The target is a bacterial restriction endonuclease subunit S, or possibly one domain of it.

Target sequence: MRKVPKLRFKEFSDEWKEKKLGDILEVKNGVNASKEQYGKGIKFINVLDILNNDFITYDNIIGKVDIDNNTLEKYSVTYRDILFQRSSETREEVGMADVYLDKKNIATFGGFVIRGKKIREYIPIFLNKLLKTNLARNKITSKSGGSTRYNVGQETLKDIKLLFPVL

The starting design is a helical minibinder of 80 residues: SEYEGLSLEELKKKLREAAKEGDVEKAKKVLRQILDKYLDQGTERAEEKAVVALQGALEIFPEDLDDVADEFWDYFKPNR

Modelled complex:
């Protein structure tokens, strides 16, 4: 049995507010680079970094890509950003998400990853746990398409509605 | 501290009062006590309640809680 923290929203608050992911995150597909660019330069987040970790730190990223500063500016990953797996052979894994929890270092992200860049405040561990709940996973996976590969798009992610506690 | 002996229910009431008053410093003091009470229980469920409480406070004070969140960072990060 895989150990994932459970979040039980109703036990804390009597009032919950629905929010769309697109209201708190700006979503974007990752960098497409040529073969010669990989293996050097800036650390870039891949699907395996998402699947193998509960959250992502700069030190845990293995892959590298050589991109210029202009590209990095557009494709940066900074503290609190969310990384989603865009495509998978299994429905259960598509749209799996991890938060980037490094306050100092900037990374980039690959073409099979969707970045949710923070545009409104949230507790990073809260959103990370929320996106791993059965409720959130069901909403994301039920809207994925395909038969041999499952995909989730930017518009699909933006329209996902989740419940946030109110004090 | 004036908040140290209060129950969780009393602390939540004080937090809502701070929100009505716009008193961010009072809100932070009360919130820290709420988080401490949850984390003193030492269970995974209490940690979840602490995370939910901190997120719920952001609905009231969306830009003022970074230092409180940072103080509790080490309790919330996964160990594995």
């Amino acid at each position: 049995m895989r150990k994932v923290p459970k979040l039980r929203f109703k036990e804390f608050s009597d009032e919950w507010k629905e929010k769309k992911l697109g209201d708190i995150l700006e979503v974007k597909n990752g960098v497409n680079a040529s073969k010669e660019q990989y293996g050097k330069g800036i650390k870039f987040i891949n699907v395996l970094d998402i699947l193998n970790n509960d959250f992502i730190t700069y030190d845990n990223i293995i892959g590298k890509v050589d991109i210029d500063n202009n590209t990095l500016e557009k494709y940066s990953v900074t503290y609190r950003d969310i990384l989603f797996q865009r495509s998978s052979e299994t429905r259960e894994e598509v749209g799996m998400a991890d938060v980037y929890l490094d306050k100092k270092n900037i990374a980039t992200f690959g073409g099979f990853v969707i970045r949710g860049k923070k545009i409104r405040e949230y507790i990073p561990i809260f959103l990370n746990k929320l996106l791993k709940t059965n409720l959130a996973r069901n909403k994301i996976t039920s809207k994925s398409g395909g038969s041999t590969r499952y995909n989730v798009g930017q518009e699909t992610l933006k329209d996902i509605k989740l419940l946030f506690p109110v004090l | 501290s004036e908040y140290e002996g209060l129950s969780l229910e009393e602390l939540k009431k004080k937090l809502r009062e701070a929100a009505k008053e716009g008193d961010v410093e009072k809100a932070k003091k009360v919130l820290r006590q709420i988080l401490d009470k949850y984390l003193d229980q030492g269970t995974e469920r209490a940690e979840e309640k602490a995370v939910v409480a901190l997120q719920g406070a952001l609905e009231i004070f969306p830009e003022d809680l970074d230092d409180v969140a940072d103080e509790f960072w080490d309790y919330f990060k996964p160990n594995r």

The site combines a hydrophobic surface, including target F9, F12, I123, I125, F126 and F164 through L167, with charged residues such as target K3, K19, R80, K103 and K129. Nothing here is measured: structures and binding outcomes alike are computational predictions. Each variant is built on the best design so far, called the template, and compared with it.

Q: Binder L15 (helix 1) and I60 (helix 3) pack against target L167, while binder A69 (helix 4) grazes target I123. Do L15Y, I60V and A69L cost any binding?

A: No, predicted binding improves greatly, and all three edits enter the template. Y15 still meets target L167, while V60 and L69 make only light contact. Binder R45 gains target F9 but loses its salt bridge to target E11, and binder K49 settles against target F9 and F12. That added packing may help, but no single edit can be credited.

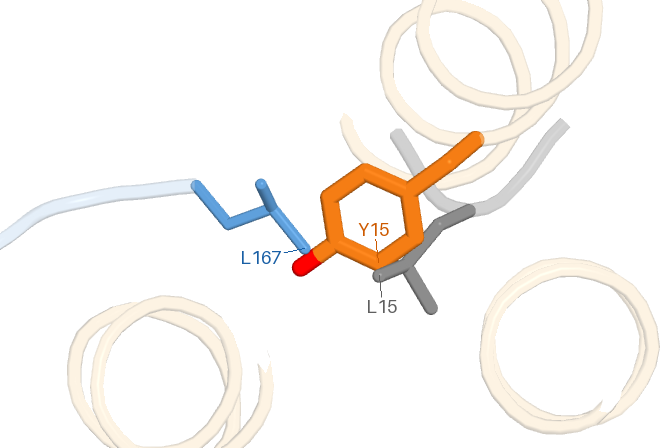
L15Y beside target L167, with the old side chain gray, the new one orange and the target blue. The close-ups each come from a single predicted structure, whose polar contacts are dashed; the description keeps to bonds found in a majority of the models.

Q: Binder Y15 rests on target L167, and the binder's loop residue P62 skims target E121. Binder Q55 (helix 3) hydrogen-bonds to the backbone of target I123 and nestles against target F126, F164 and P165. Would Y15V, Q55K and P62H give a stronger or weaker binder?

A: Much weaker, by prediction, with no reliable bound arrangement. Lysine may put an unpaired charge where the neutral amide fits, though the other edits could contribute.

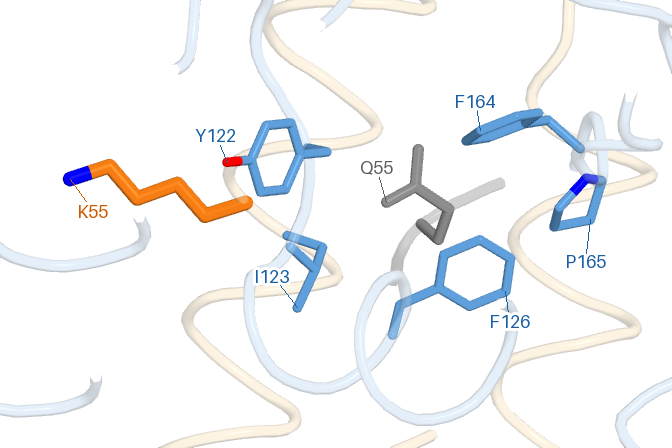
Q55K overlaid on the template's pose, near target I123, F126 and F164.

Q: Binder Y15 contacts target L167, binder R45 (helix 3) lies on target F9, and the binder's loop residue N79 has no lasting target contact. Is the Y15F, R45K, N79G variant an improvement?

A: Yes, a predicted improvement, and it becomes the template. F15 and K45 keep the same partners, G79 stays free, and binder K12 now reaches target L167. These small shifts do not clearly explain the gain.

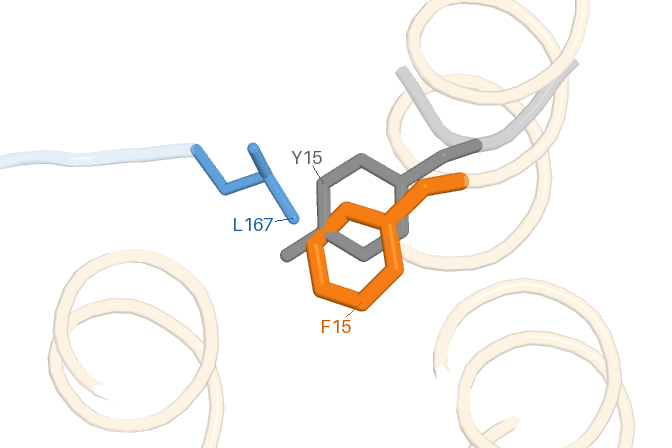
Y15F beside target L167.

Q: Binder F15 sits on target L167, and binder K45 on target F9. With F15Y and K45R, does the variant bind more tightly or more loosely?

A: More loosely in the model, so the template stands. Both restored residues keep those partners, while binder K12 leaves target L167. Since G79 is retained, the F15 and K45 pair appears preferable to Y15 and R45, though either position could be responsible.

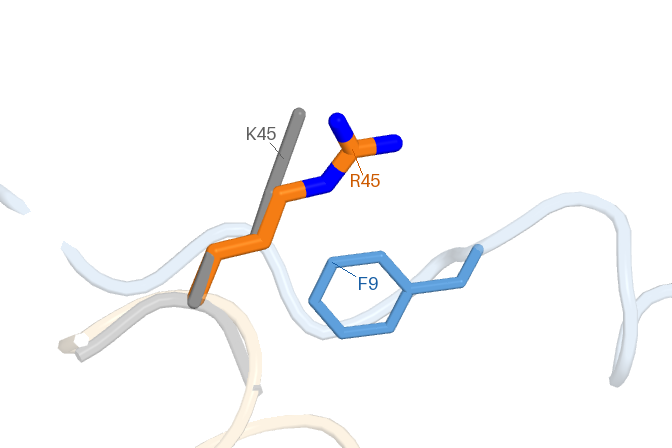
K45R beside target F9.

Q: Binder I34 (helix 2) brushes target L167. In binder helix 3, E44 forms a salt bridge with target K3, and E59 with target K17 and K19. I34Y, E44D and E59Y: keep or toss?

A: Toss; predicted binding worsens sharply, and the binder cannot be placed with confidence. Tyrosine lacks the charge that complements the lysines and aspartate has less reach, so weakened ion pairing is plausible. The bulkier Y34 might also disturb the fold.

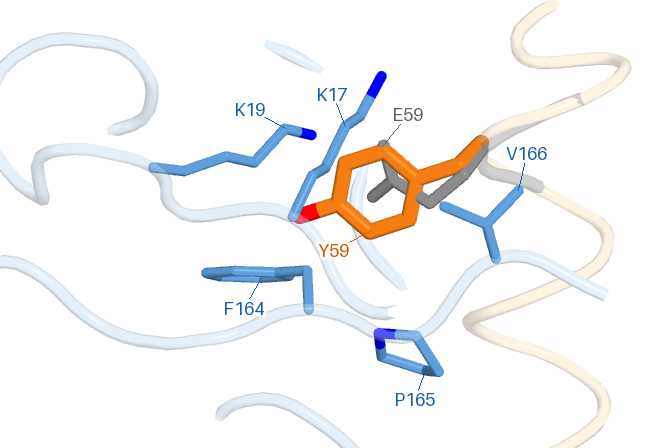
E59Y overlaid on the template's pose, near target K17, K19 and V166.

Q: Binder F15 touches target L167. Binder E48 (helix 3) lies against target P5 and F9 and pairs with target K129, while binder W73 (helix 4) covers target Y79 and L101. Evaluate F15M, E48I and W73Q: better, worse or equivalent?

A: A far worse binder, as computed. M15 holds its contact, but I48 and Q73 hardly reach the target, and salt bridges to target K3, R80 and K129 disappear. Removing a charge and a broad ring together probably loosens both helices' grip.

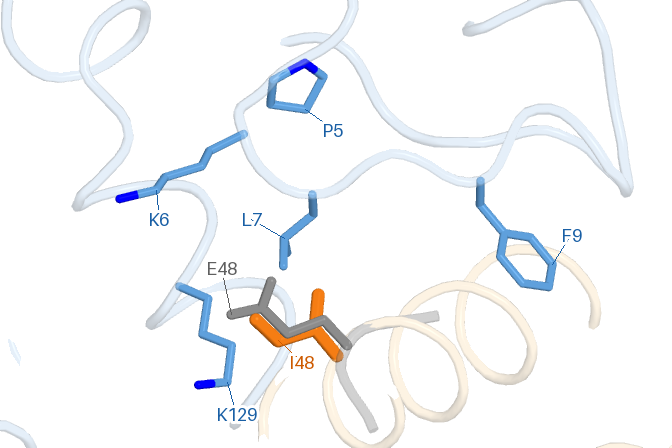
E48I among target P5, L7, F9 and K129.

Q: Binder F15 leans on target L167, while binder L65 (helix 4) has no regular target partner. Do F15Y and L65M cost any binding?

A: No, the variant gains predicted binding and becomes the template. Y15 keeps target L167, and M65 lightly touches target I123. Binder E48 adds target L7, and binder W73 adds target I125. Flexible methionine may help seat helix 4, although its effect is not isolated.

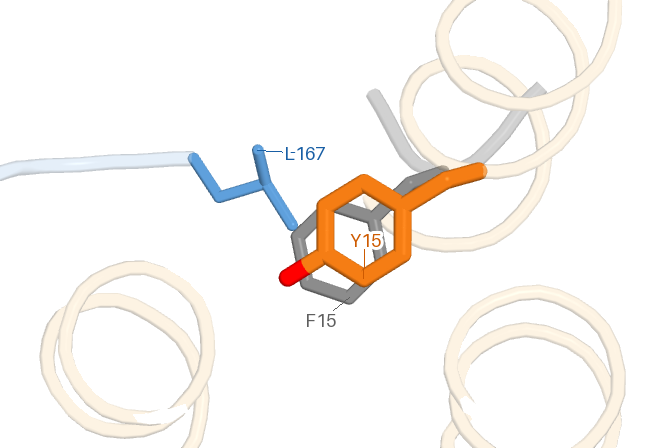
F15Y beside target L167.

Q: Binder Y15, L54 (helix 3) and F76 (helix 4) meet target L167, I123 and I125, respectively. Would Y15F, L54I and F76L make a stronger or weaker binder?

A: Far weaker, the model predicts. F15 and I54 retain their partners, but L76 scarcely reaches target I125, and binder E44 loses its salt bridge. Since an earlier template accommodates F15, the smaller L76 or the differently branched I54 seems the likelier cause.

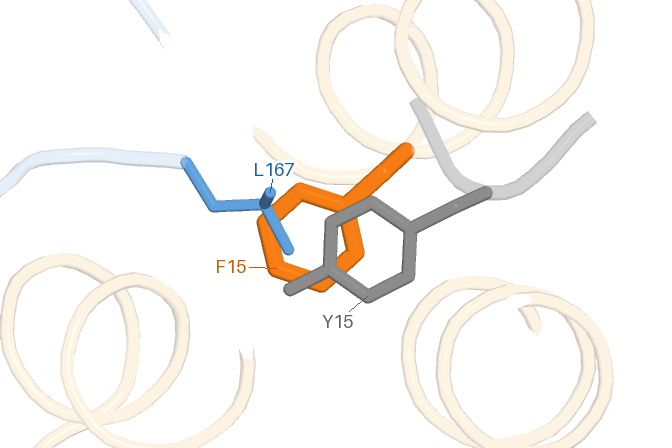
Y15F next to target L167.

Q: Binder Y15 contacts target L167, binder Q55 bonds to the target I123 backbone, and binder W73 spans target L101 and I125. Is the Y15L, Q55V, W73F variant an improvement?

A: No, it is a large predicted step backward, without a dependable binding position. Valine's side chain cannot make glutamine's hydrogen bond, and the other edits shrink packing surfaces; any of these may matter.

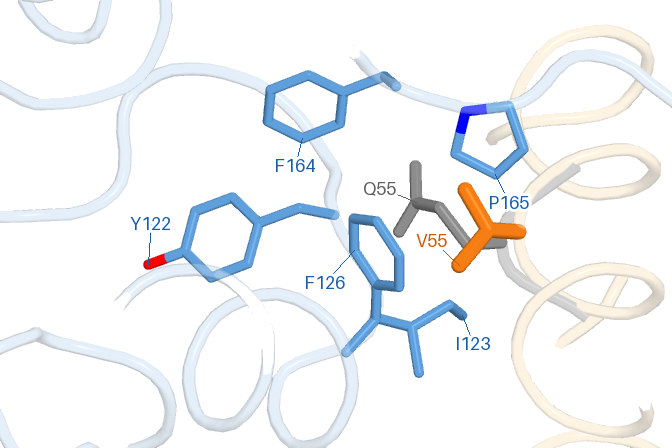
Q55V overlaid on the template's pose, near target I123, F126 and P165.

Q: Binder V51 (helix 3) fits against target I125, F126 and K129. The binder's loop residues P62 and G79 graze target E121 and D54, respectively. Do V51A, P62G and G79N tighten or loosen binding?

A: They are expected to loosen it greatly, and no convincing complex emerges. Alanine may leave a hydrophobic gap, while glycine in place of proline may slacken the loop.

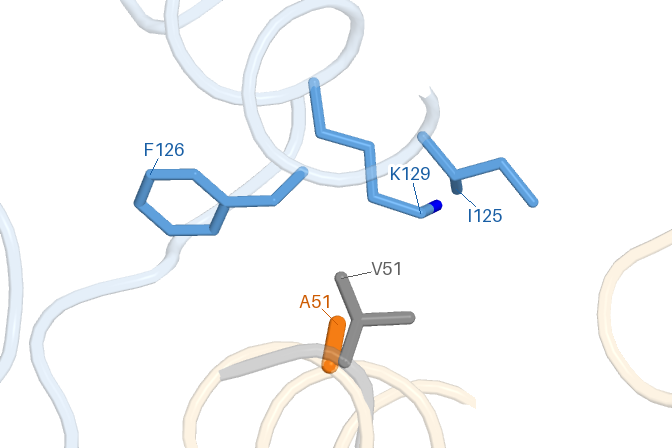
V51A overlaid on the template's pose, near target I125, F126 and K129.

Q: Binder G56 (helix 3) shares a backbone-to-backbone hydrogen bond with target L167, and binder G79 skims target D54. G56L and G79N: keep or toss?

A: Toss; computed binding falls steeply, and the binder's placement is uncertain. Glycine probably allows a close approach that leucine blocks. N79 appears in earlier templates, making G56L the stronger suspect.

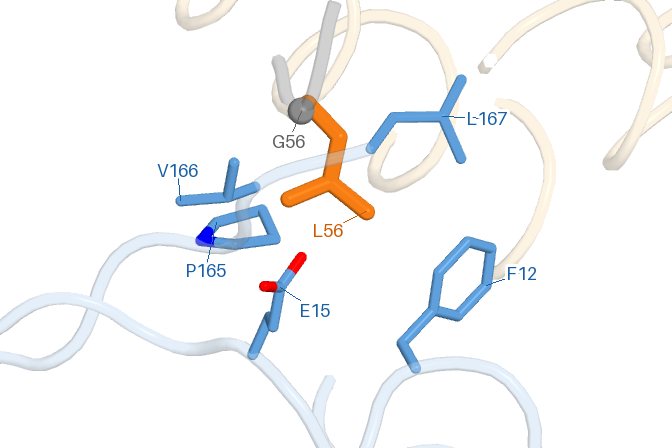
G56L overlaid on the template's pose, near target F12, P165 and L167.

Q: Binder Q55 and G56 both bond to the target backbone, and binder L58 (helix 3) lies along target E121, Y122 and I123. Evaluate Q55V, G56F and L58A: better, worse or equivalent?

A: Much worse by prediction, with no trustworthy pose. A lost hydrogen bond, crowding by the new ring and reduced packing could all contribute.

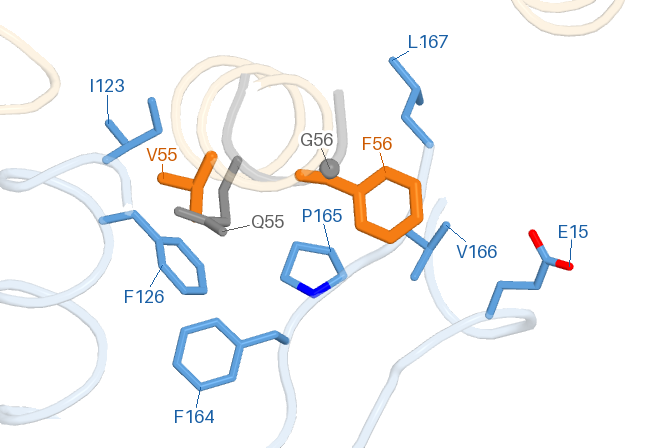
Q55V and G56F overlaid on the template's pose, near target I123, F126 and L167.

Q: Binder A53 (helix 3) abuts target F12, while binder Q55 and G56 hold target I123 and L167. Do A53L, Q55H and G56R cost any binding?

A: Yes, a great deal of predicted binding is lost, and the model finds no clear fit. All three edits add bulk, which this closely packed face probably cannot accommodate.

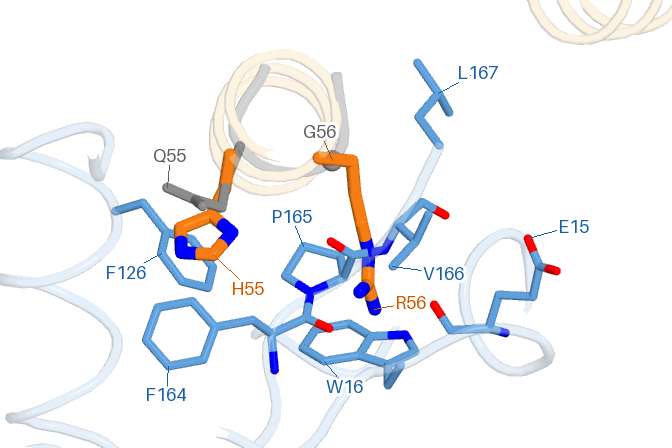
Q55H and G56R overlaid on the template's pose, near target F126, P165 and L167.

Q: Binder Y15 touches target L167, and binder L69 rests on target P124. The binder's terminal R80 contacts target N53 and hydrogen-bonds to the target N52 backbone. Would Y15W, L69I and R80K bind more strongly or more weakly?

A: Far more weakly, as modelled. W15 gains a hydrogen bond to the target L167 backbone, but I69 shifts to target I123 and K80 has no stable contact. Binder E48 also loses its bond to the target K6 backbone. The scattered losses apparently outweigh the new bond.

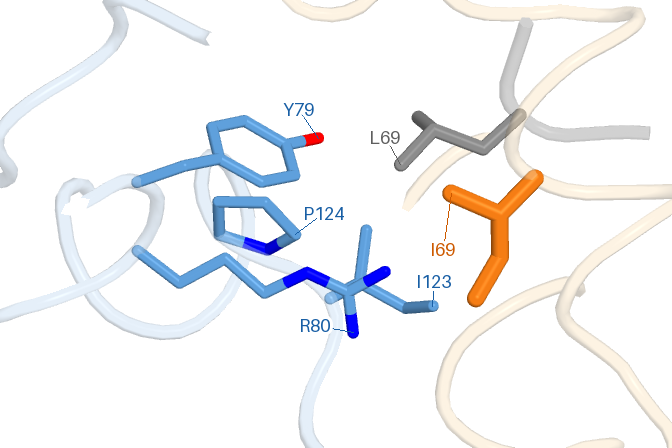
L69I among target Y79, R80, I123 and P124.

Q: Binder A57 (helix 3) just reaches target L167, and binder L69 sits against target P124. Is the A57K, L69M variant an improvement?

A: No, it is a major predicted setback, with no reliable docking. A long, charged lysine may not fit alanine's space, or methionine may pack less well than leucine.

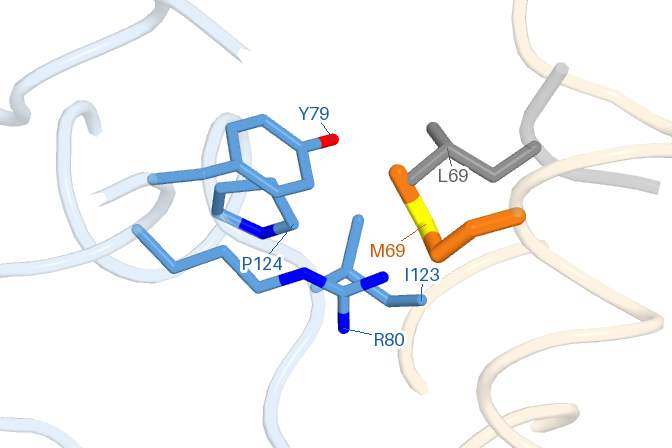
L69M overlaid on the template's pose, near target I123 and P124.

Q: Binder A53 meets target F12, binder Q55 bonds to target I123, and binder W73 covers target L101 and I125. Do A53L, Q55V and W73F make binding tighter or looser?

A: Much looser in the prediction, leaving the bound geometry unresolved. Q55V and W73F also occur together in an earlier weak variant, which casts suspicion on them without clearing A53L.

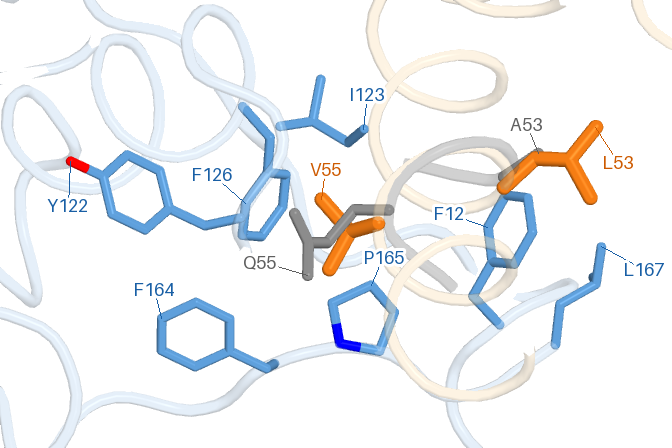
Q55V and A53L overlaid on the template's pose, near target F12, I123 and F126.

Q: Binder Q55 and G56 hydrogen-bond to the backbone at target I123 and L167, respectively. Q55V and G56L: keep or toss?

A: Toss; predicted binding is far worse. The binder adopts a different pose, with V55 against target F126 and K129, and L56 against target F9 and P165. These hydrophobic contacts seem a poor substitute for the backbone bonds.

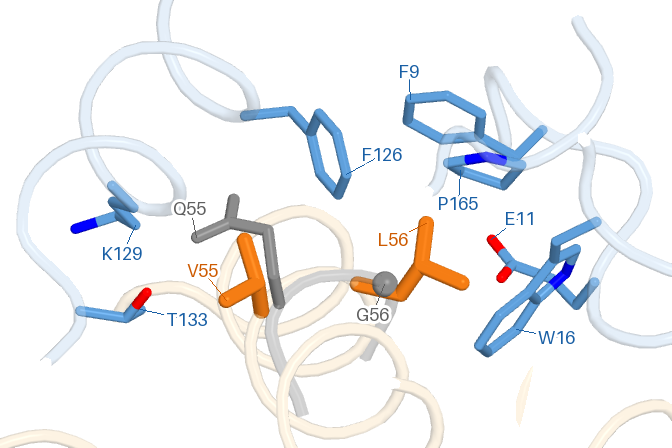
Q55V and G56L near target F9, F126, K129 and P165, with the template overlaid on the variant's pose.

The best design overall is the template formed by F15Y and L65M. Relative to the start it carries L15Y, R45K, I60V, L65M, A69L and N79G, and it is predicted to bind far better, with a confidently modelled interface.

Final sequence: SEYEGLSLEELKKKYREAAKEGDVEKAKKVLRQILDKYLDQGTEKAEEKAVVALQGALEVFPEDMDDVLDEFWDYFKPGR

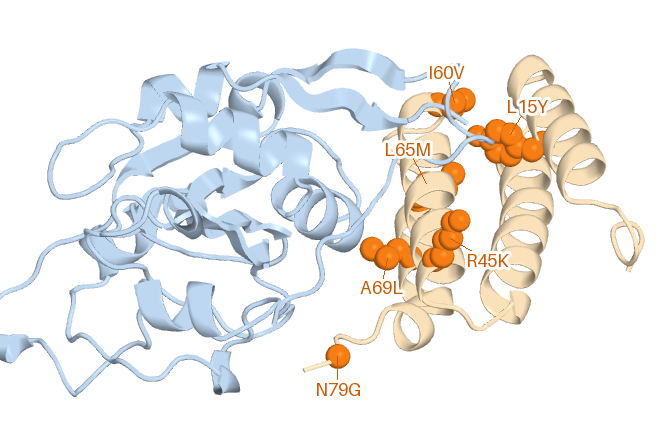
The final complex, with the target pale blue, the binder pale orange and side chains that differ from the start as orange spheres.

The predictions favor a closely fitted binder helix 3, although grouped edits make each position's role an inference. Its center pairs an amide at Q55 with no side chain at G56, both bonding to the target backbone. Around them, binder V51, V52, L54 and L58 supply aliphatic packing, while A53 and A57 stay small. Acidic binder residues E44, E48, E59, D66 and D70 complement target K3, K129, K19, R80 and K103, respectively.

Beyond that core, the predictions favor tyrosine or phenylalanine at binder position 15 against target L167, and large rings at binder W73 and F76 over target I125. The best combination also has binder K45, M65 and L69, with binder R80 reaching target N52. They disfavor variants that replace binder Q55, add bulk at binder positions 53, 56 or 57, remove the paired acids or trim the hydrophobic contacts at binder positions 51, 58, 73 and 76.